Engineer: The target is UPF0291 protein Bsph_1689 from Lysinibacillus sphaericus.

Target sequence: MLSKEKINRINELSAKAKNGQLTDEEAKERTALRKEYLDTFRATMRDTIENVKVVDAEGNDVTPEKVRQAKKNKFLN

Starting binder: SVDAIVERIMKLKIILEEPPDTDDSPQQIRYKALLYLLIMLAEDEGKVDDDLVMEILDKILNGKINDDDFREDLKKLIRSIRSN

Predicted structure:
């Protein structure tokens, strides 16, 4: 989970970018923080998706094949 | 169509088989799960626009997103994938 401080920093740097006030150093920092944010999201959701069931409004299990394969690989490992 | 795909996604229920280890609200968990499912399914069709994903995640984390906003954001993401 990415900290609130890092999320706030991303928002601050994005606002500076809109105003054309981003230094080269701040641009590198923004790029690194955004990458960390996406990496954290993908890692967290990969773990979560292995433990989900997807159902439609009628209660039918419509879990996508990719999710079923992720669950299967977890049990094999 | 994009509209039909998004409406089908919005009607899905995500059932967690284990309790989430997070401070997120139930709505934040649902939006994140739906977003990730879309990304997983869309990777075969084209390149996912990470900047759009970031914008959506920021709205979810800040609580500044409702179903209508999320619906529109998903449409943008799918259109971006198909344009690449």
């Amino acid at each position: 989970m990415l900290s609130k401080e890092k999320i706030n920093r991303i928002n601050e740097l994005s606002a500076k970018a809109k105003n054309g006030q981003l230094t080269d150093e701040e641009a590198k920092e923004r790029t690194a923080l955004r990458k960390e944010y996406l990496d954290t999201f993908r890692a967290t959701m990969r773990d979560t998706i292995e433990n989900v069931k997807v159902v439609d409004a009628e209660g039918n299990d419509v879990t996508p094949e990719k999710v079923r394969q992720a669950k299967k690989n977890k049990f094999l490992n | 169509s994009v509209d039909a795909i998004v409406e089908r996604i919005m009607k899905l229920k995500i059932i967690l088989e284990e309790p989430p280890d997070t401070d997120d609200s139930p709505q934040q968990i649902r939006y994140k799960a739906l977003l990730y499912l879309l990304i997983m399914l869309a990777e075969d069709e084209g390149k996912v626009d990470d900047d759009l994903v970031m914008e959506i995640l920021d709205k979810i984390l800040n609580g500044k997103i409702n179903d209508d906003d999320f619906r529109e954001d998903l449409k943008k993401l799918i259109r971006s994938i198909r344009s690449n």

Analyst: Every structure and every effect on binding here is computed, not measured.

Engineer: The first step is L12I, where the binder's loop residue Leu12 rests against target Val54. What happens?

Analyst: The modelled interaction stays about the same, so the starting design remains the incumbent, the best so far. Ile12 touches target Asp56 instead, and contacts gained along the binder's first helix may offset others lost around its strand.

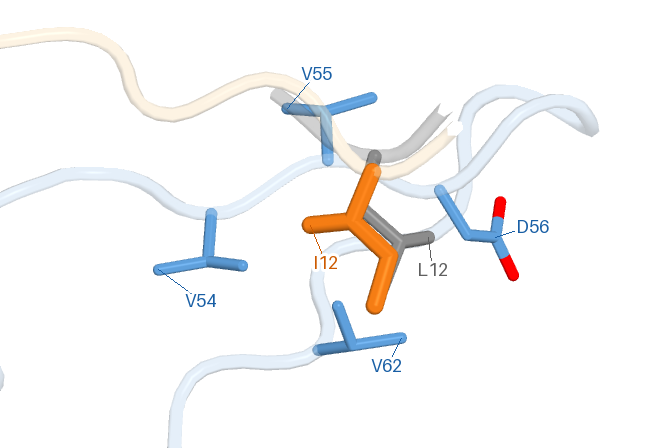
L12I near target Val54 and Asp56, with the old side chain gray, the new one orange and target residues blue. Here and below, any dashes link polar atoms that lie close in one sampled model; the text follows the consensus of the predictions, so the two can differ.

Engineer: What about D44Y/L57W? Asp44, in the binder's second helix, forms a salt bridge with target Lys66. Leu57, in the third, lies against target Tyr37 and Phe41.

Analyst: The modelled interaction gets slightly weaker. Trp57 keeps both aromatic neighbours and reaches target Met45, but Tyr44 finds no steady partner. Losing the charge pair may outweigh the added surface, though the two effects cannot be separated.

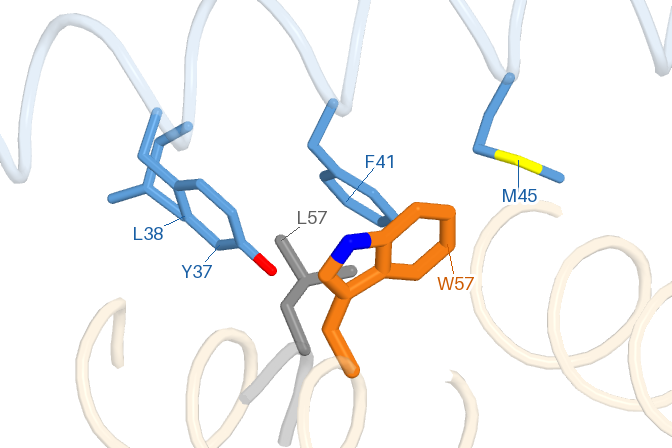
L57W beside target Tyr37, Phe41 and Met45.

Engineer: In A33I/D58E, binder Ala33 starts out just grazing target Met45, and Asp58 hydrogen-bonds to target Asn11. How does the pair fare?

Analyst: The modelled interaction becomes far stronger, and this is the new incumbent. Ile33 nestles against target Thr48 and Val52. Glu58 touches target Ile10, hydrogen-bonds to Ser14 and forms a salt bridge with Arg34. Isoleucine plausibly fills space that alanine leaves empty, while glutamate's extra carbon brings new partners within reach. Neither change can take the credit alone.

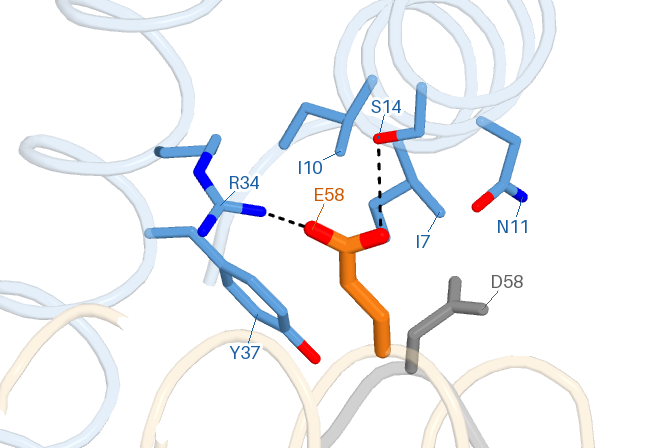
D58E among target Ile10, Asn11, Ser14 and Arg34.

Engineer: L35M/E58Y/L61F replaces that glutamate, along with binder Leu35, which touches target Phe41, and Leu61, now against target Ile7. What follows?

Analyst: A far weaker modelled interaction, so all three are dropped. The binder shifts on the target, Met35 has no lasting contact, and Phe61 meets target Phe41 and Met45. Tyr58 lies against target Ile7 and Asn11 without the glutamate's polar bonds. That loss, or the bulk of two new rings, could be responsible.

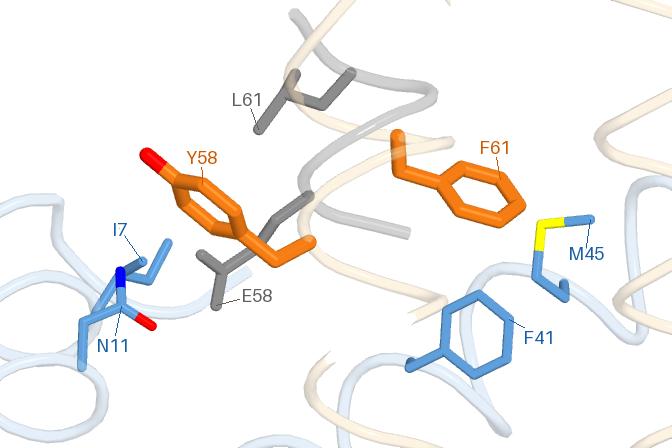
E58Y/L61F near target Ile7, Asn11, Phe41 and Met45, with the old binder laid onto the new pose.

Engineer: And L61D, putting a charge where the binder's leucine touches target Ile7?

Analyst: The modelled interaction hardly moves, and the incumbent stays. Asp61 hydrogen-bonds to target Tyr37, perhaps an even trade for the nonpolar contact.

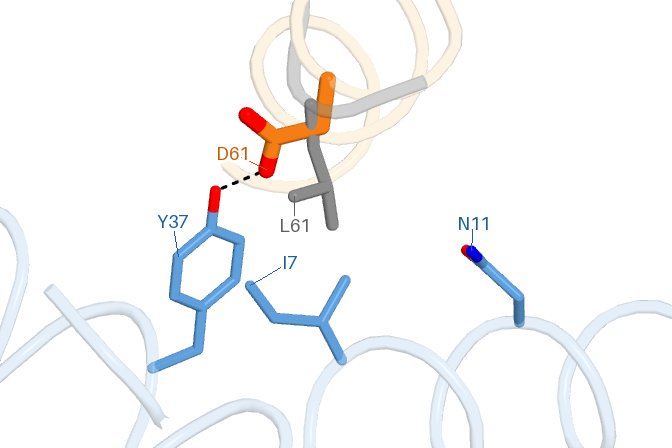
L61D with target Ile7, Asn11 and Tyr37.

Engineer: What does L35W do, where binder Leu35 meets target Phe41?

Analyst: It weakens the modelled interaction. Trp35 only brushes that phenylalanine, and other contacts go, including the salt bridge from binder Asp50 to target Arg42. The large ring may fit poorly and disturb its surroundings.

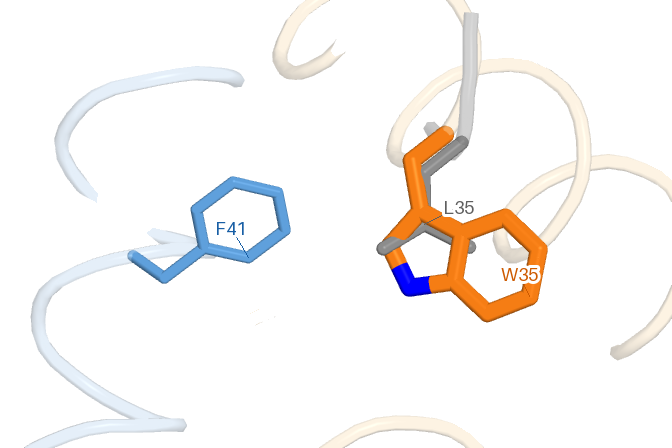
L35W beside target Phe41.

Engineer: Binder Asp51 forms a salt bridge with target Arg34. How does D51N compare?

Analyst: The modelled interaction is essentially unchanged, and the change is not kept. The neutral asparagine scarcely reaches the arginine, which suggests that this particular bridge contributes little.

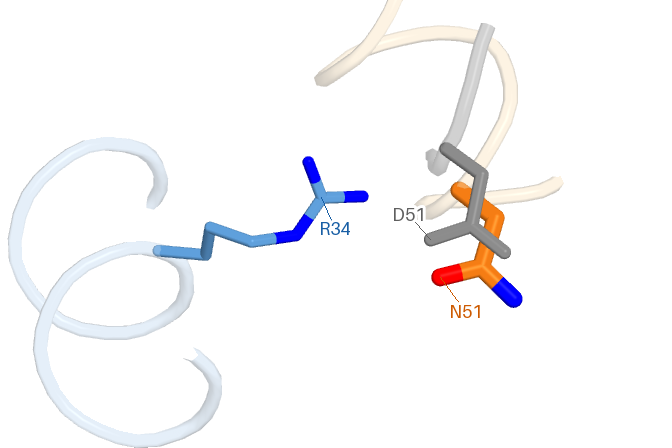
D51N beside target Arg34.

Engineer: E55D alters a glutamate one turn along the binder's helix, in only marginal contact with target Arg34. What is the result?

Analyst: The modelled interaction gets stronger, and E55D joins the incumbent. Asp55 makes a salt bridge with that arginine, and the backbone of binder Asp51 gains a hydrogen bond to it. Since the charge is the same, the likely benefit is geometry: the shorter side chain seems to place its carboxylate better.

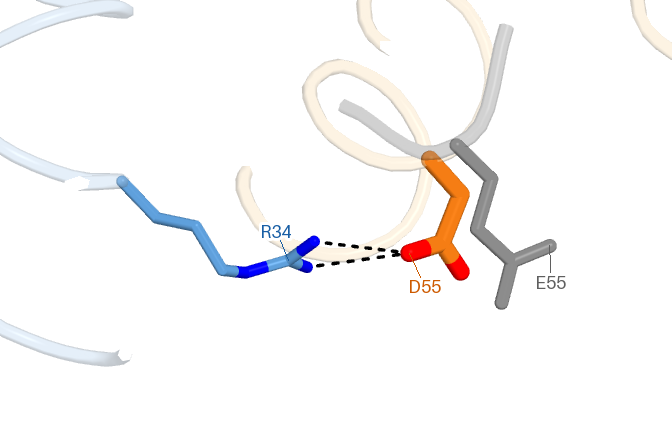
E55D beside target Arg34.

Engineer: What about K13R/D51N? Lys13, on the binder's strand, touches target Val55 and pairs with its backbone. Binder Asp51 now holds target Arg34 by both charge and backbone.

Analyst: There is no appreciable difference in the modelled interaction, so neither is kept. Arg13 retains the lysine's contacts, and binder Asn51 keeps the backbone bond while giving up the bridge. Main-chain hydrogen bonds can often survive a swap between similar side chains.

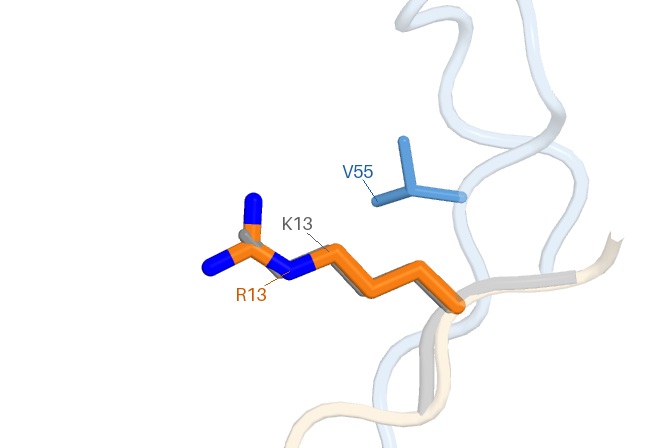
K13R beside target Val55.

Engineer: L41E/L61D puts acids in place of two binder leucines, which touch target Pro64 and Tyr37 respectively. Does that matter?

Analyst: The modelled interaction holds level, leaving the incumbent in place. Glu41 hardly reaches the proline, while Asp61 hydrogen-bonds to the tyrosine. Neither leucine appears to be an essential anchor.

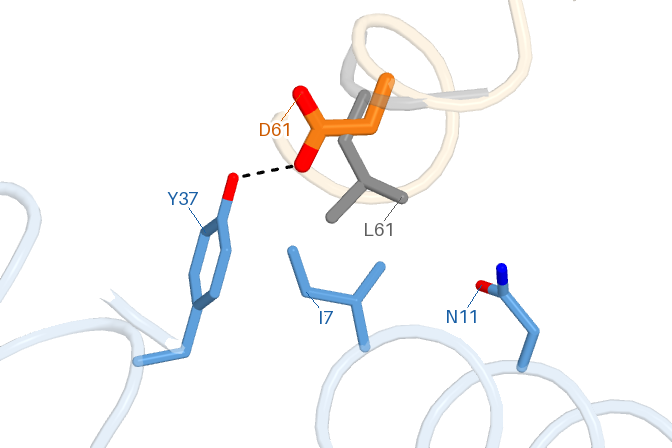
L61D near target Ile7, Asn11 and Tyr37.

Engineer: And D51N alone, now that binder Asp51 shares target Arg34 with binder Asp55?

Analyst: The modelled interaction is much as before, and the incumbent stands. Binder Asn51 keeps only the backbone bond. The binder's Asp55 and Glu58 probably supply enough negative charge around the arginine.

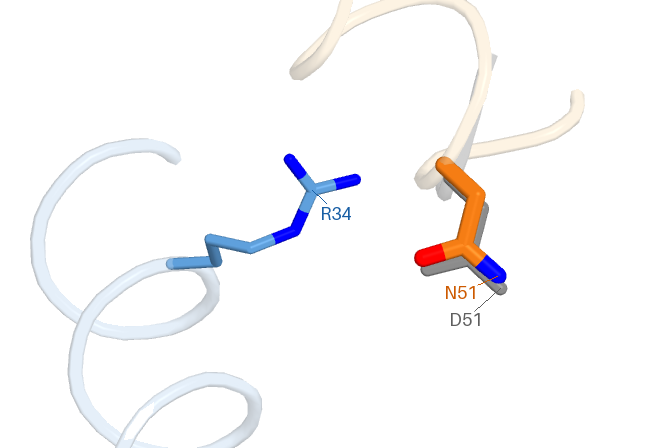
D51N next to target Arg34.

Engineer: In K32R/M54I, binder Lys32 lies along target Phe41 and Met45, and binder Met54 along target Arg34 and Tyr37. How does that step go?

Analyst: The modelled interaction comes out weaker. Arg32 keeps the same partners, whereas Ile54 trades target Tyr37 for Leu38, which binder Val53 stops touching. A branched isoleucine may suit this spot less well than flexible methionine, but the change at 32 could also contribute.

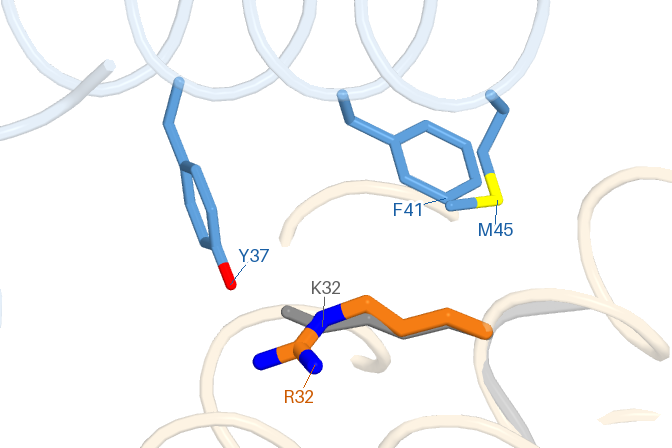
K32R with target Tyr37, Phe41 and Met45.

Engineer: What does L61D do by itself in this incumbent, where Leu61 rests on target Tyr37?

Analyst: It leaves the modelled interaction about equal and is not carried forward. Asp61 again hydrogen-bonds to the tyrosine, whose ring and hydroxyl may allow either a nonpolar or a polar neighbour.

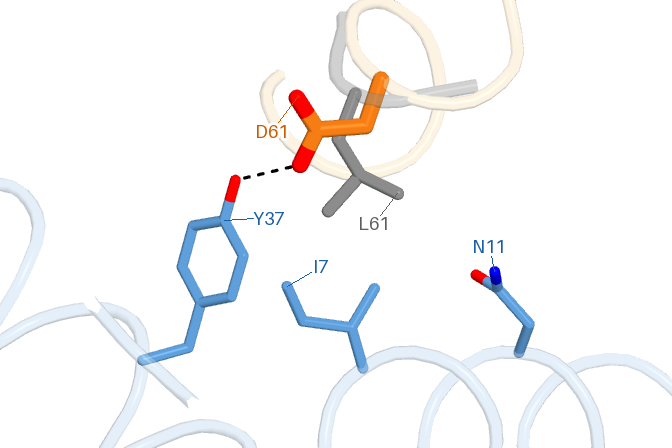
L61D alongside target Ile7, Asn11 and Tyr37.

Engineer: Next is L41E/D51N/V53L. Binder Leu41 touches target Pro64, Asp51 pairs with target Arg34, and Val53 meets target Leu38. What happens?

Analyst: The modelled interaction gets slightly stronger, and all three enter the incumbent. Glu41 just skims target Lys66, binder Asn51 keeps its backbone bond, and Leu53 stays on target Leu38. Binder Glu43 also gains a salt bridge with target Arg42. The other two changes appear in earlier neutral steps, so a snugger fit from V53L is plausible, but no variant isolates it.

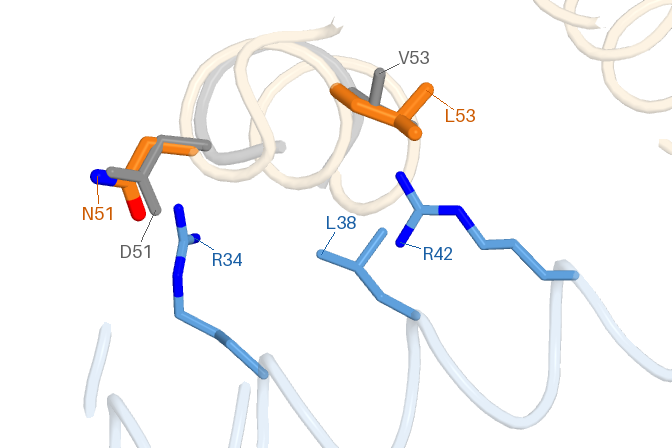
D51N/V53L with target Arg34, Leu38 and Arg42.

Engineer: How about E18G, removing a binder loop side chain that touches target Asn51?

Analyst: The modelled interaction is neither stronger nor weaker to speak of, and Glu18 stays. Glycine makes no stable contact, so the glutamate's contact is probably dispensable.

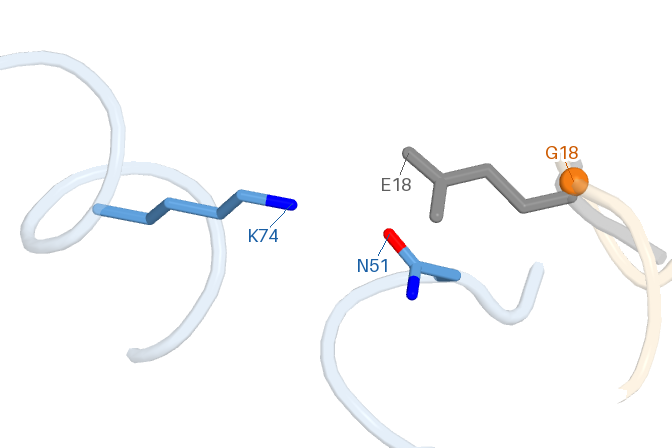
E18G near target Asn51 and Lys74.

Engineer: Binder Leu61 still touches target Tyr37. What does L61D give in this background?

Analyst: A modelled interaction of similar strength, so the leucine remains. Asp61 both touches the tyrosine and hydrogen-bonds to it, apparently making up for the leucine and no more.

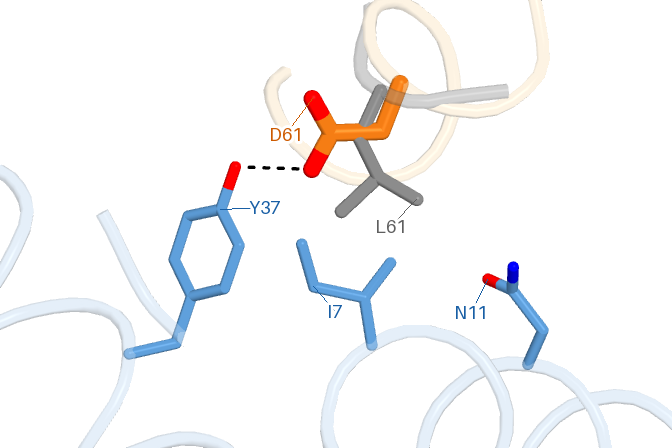
L61D shown with target Ile7, Asn11 and Tyr37.

Engineer: And E18Y/I33M? Binder Glu18 contacts target Asn51, and Ile33 sits against target Thr48 and Val52.

Analyst: The modelled interaction shows little change, and the incumbent holds. Tyr18 adds a hydrogen bond to target Asn51, and Met33 spreads across target Met45, Thr48, Ile49 and Val52. Meanwhile the binder's strand loses contacts with target Lys53, Val54 and Val55, which may cancel the gains.

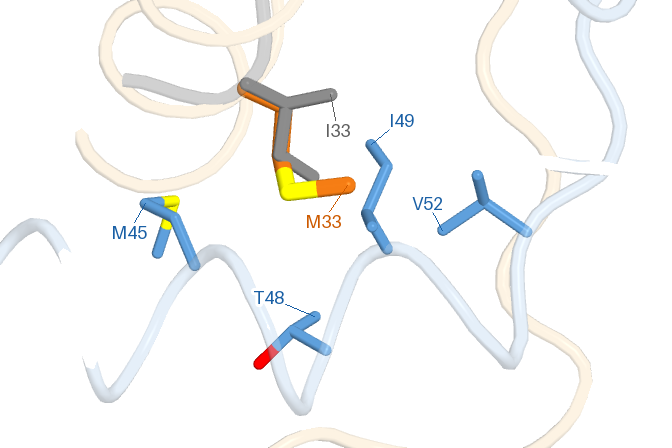
I33M among target Met45, Thr48, Ile49 and Val52.

Engineer: Leu16, on the binder's strand, lightly brushes target Thr48, Asn51 and Val52. What comes of L16N?

Analyst: The modelled interaction stays roughly where it is, so the change is left out. Asn16 touches target Val52, while binder Glu17 loses its bridge to target Lys71. The leucine's loose contacts seem to leave little to lose.

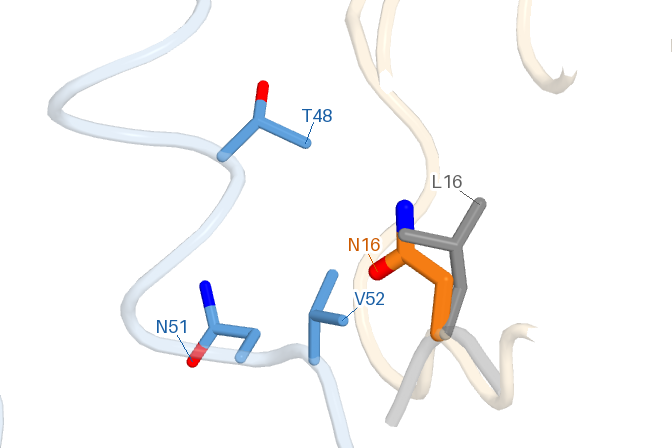
L16N with target Thr48, Asn51 and Val52.

Engineer: What about D50W? Binder Asp50 touches target Leu38 and forms a salt bridge with target Arg42.

Analyst: The modelled interaction gets weaker. Trp50 lies against both residues but cannot pair with the arginine's charge, so added bulk seems a poor substitute for the acid.

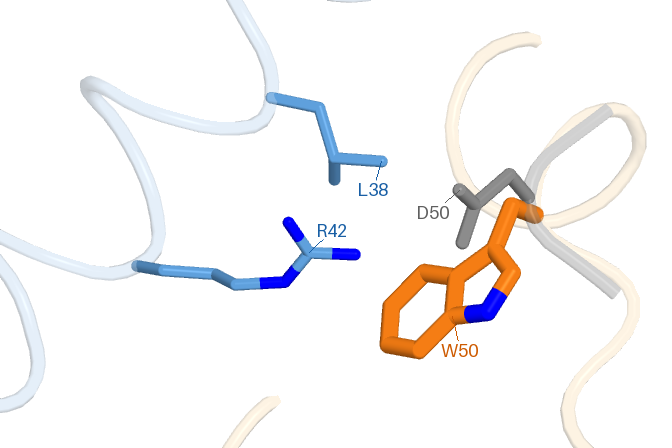
D50W beside target Leu38 and Arg42.

Engineer: Which design is best overall?

Analyst: The incumbent carrying A33I/L41E/D51N/V53L/E55D/D58E. Its modelled interaction is far stronger than the starting design's, and its interface is predicted with confidence.

Final binder: SVDAIVERIMKLKIILEEPPDTDDSPQQIRYKILLYLLIMEAEDEGKVDDNLLMDILEKILNGKINDDDFREDLKKLIRSIRSN

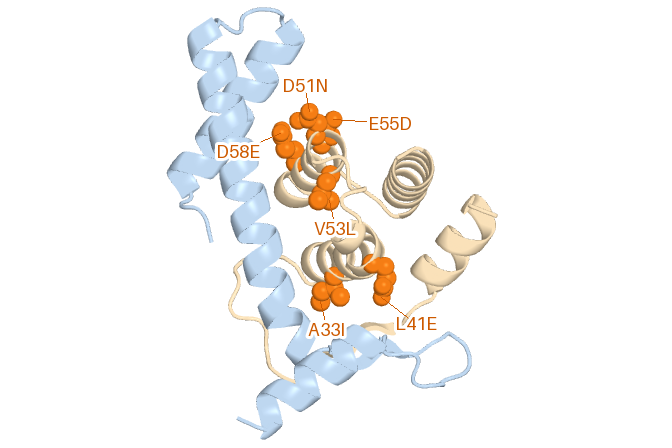
The whole final complex, with the target pale blue, the binder pale orange and side chains that differ from the start as orange spheres.

Engineer: So what does this target want from a binder?

Analyst: The predictions favor well-placed acids facing its arginines: binder Asp55 and Glu58 at target Arg34, and binder Asp50 at target Arg42. Length seems to matter as well as charge, since aspartate beats glutamate at 55, while the reverse swap at 58 is part of the largest gain.

They also favor nonpolar cover beside those charges. That means a sizeable side chain at binder position 33, isoleucine or possibly methionine, against target Thr48 and Val52. The binder's Tyr36, Leu53, Met54 and Leu57 cover the target's Tyr37, Leu38, Phe41 and Met45. Backbone bonds from binder residues 13, 15 and 17 to target Val55, Lys53 and Asn51 extend the interface, though no step directly tests that pairing or Tyr36.

Binder positions 12, 16, 18, 41 and 51 tolerate the changes tried, and 61 accepts aspartate. The predictions disfavor tryptophan at 35 or 50 and, less certainly because the changes come in groups, tyrosine in place of the acids at 44 or 58, and K32R/M54I.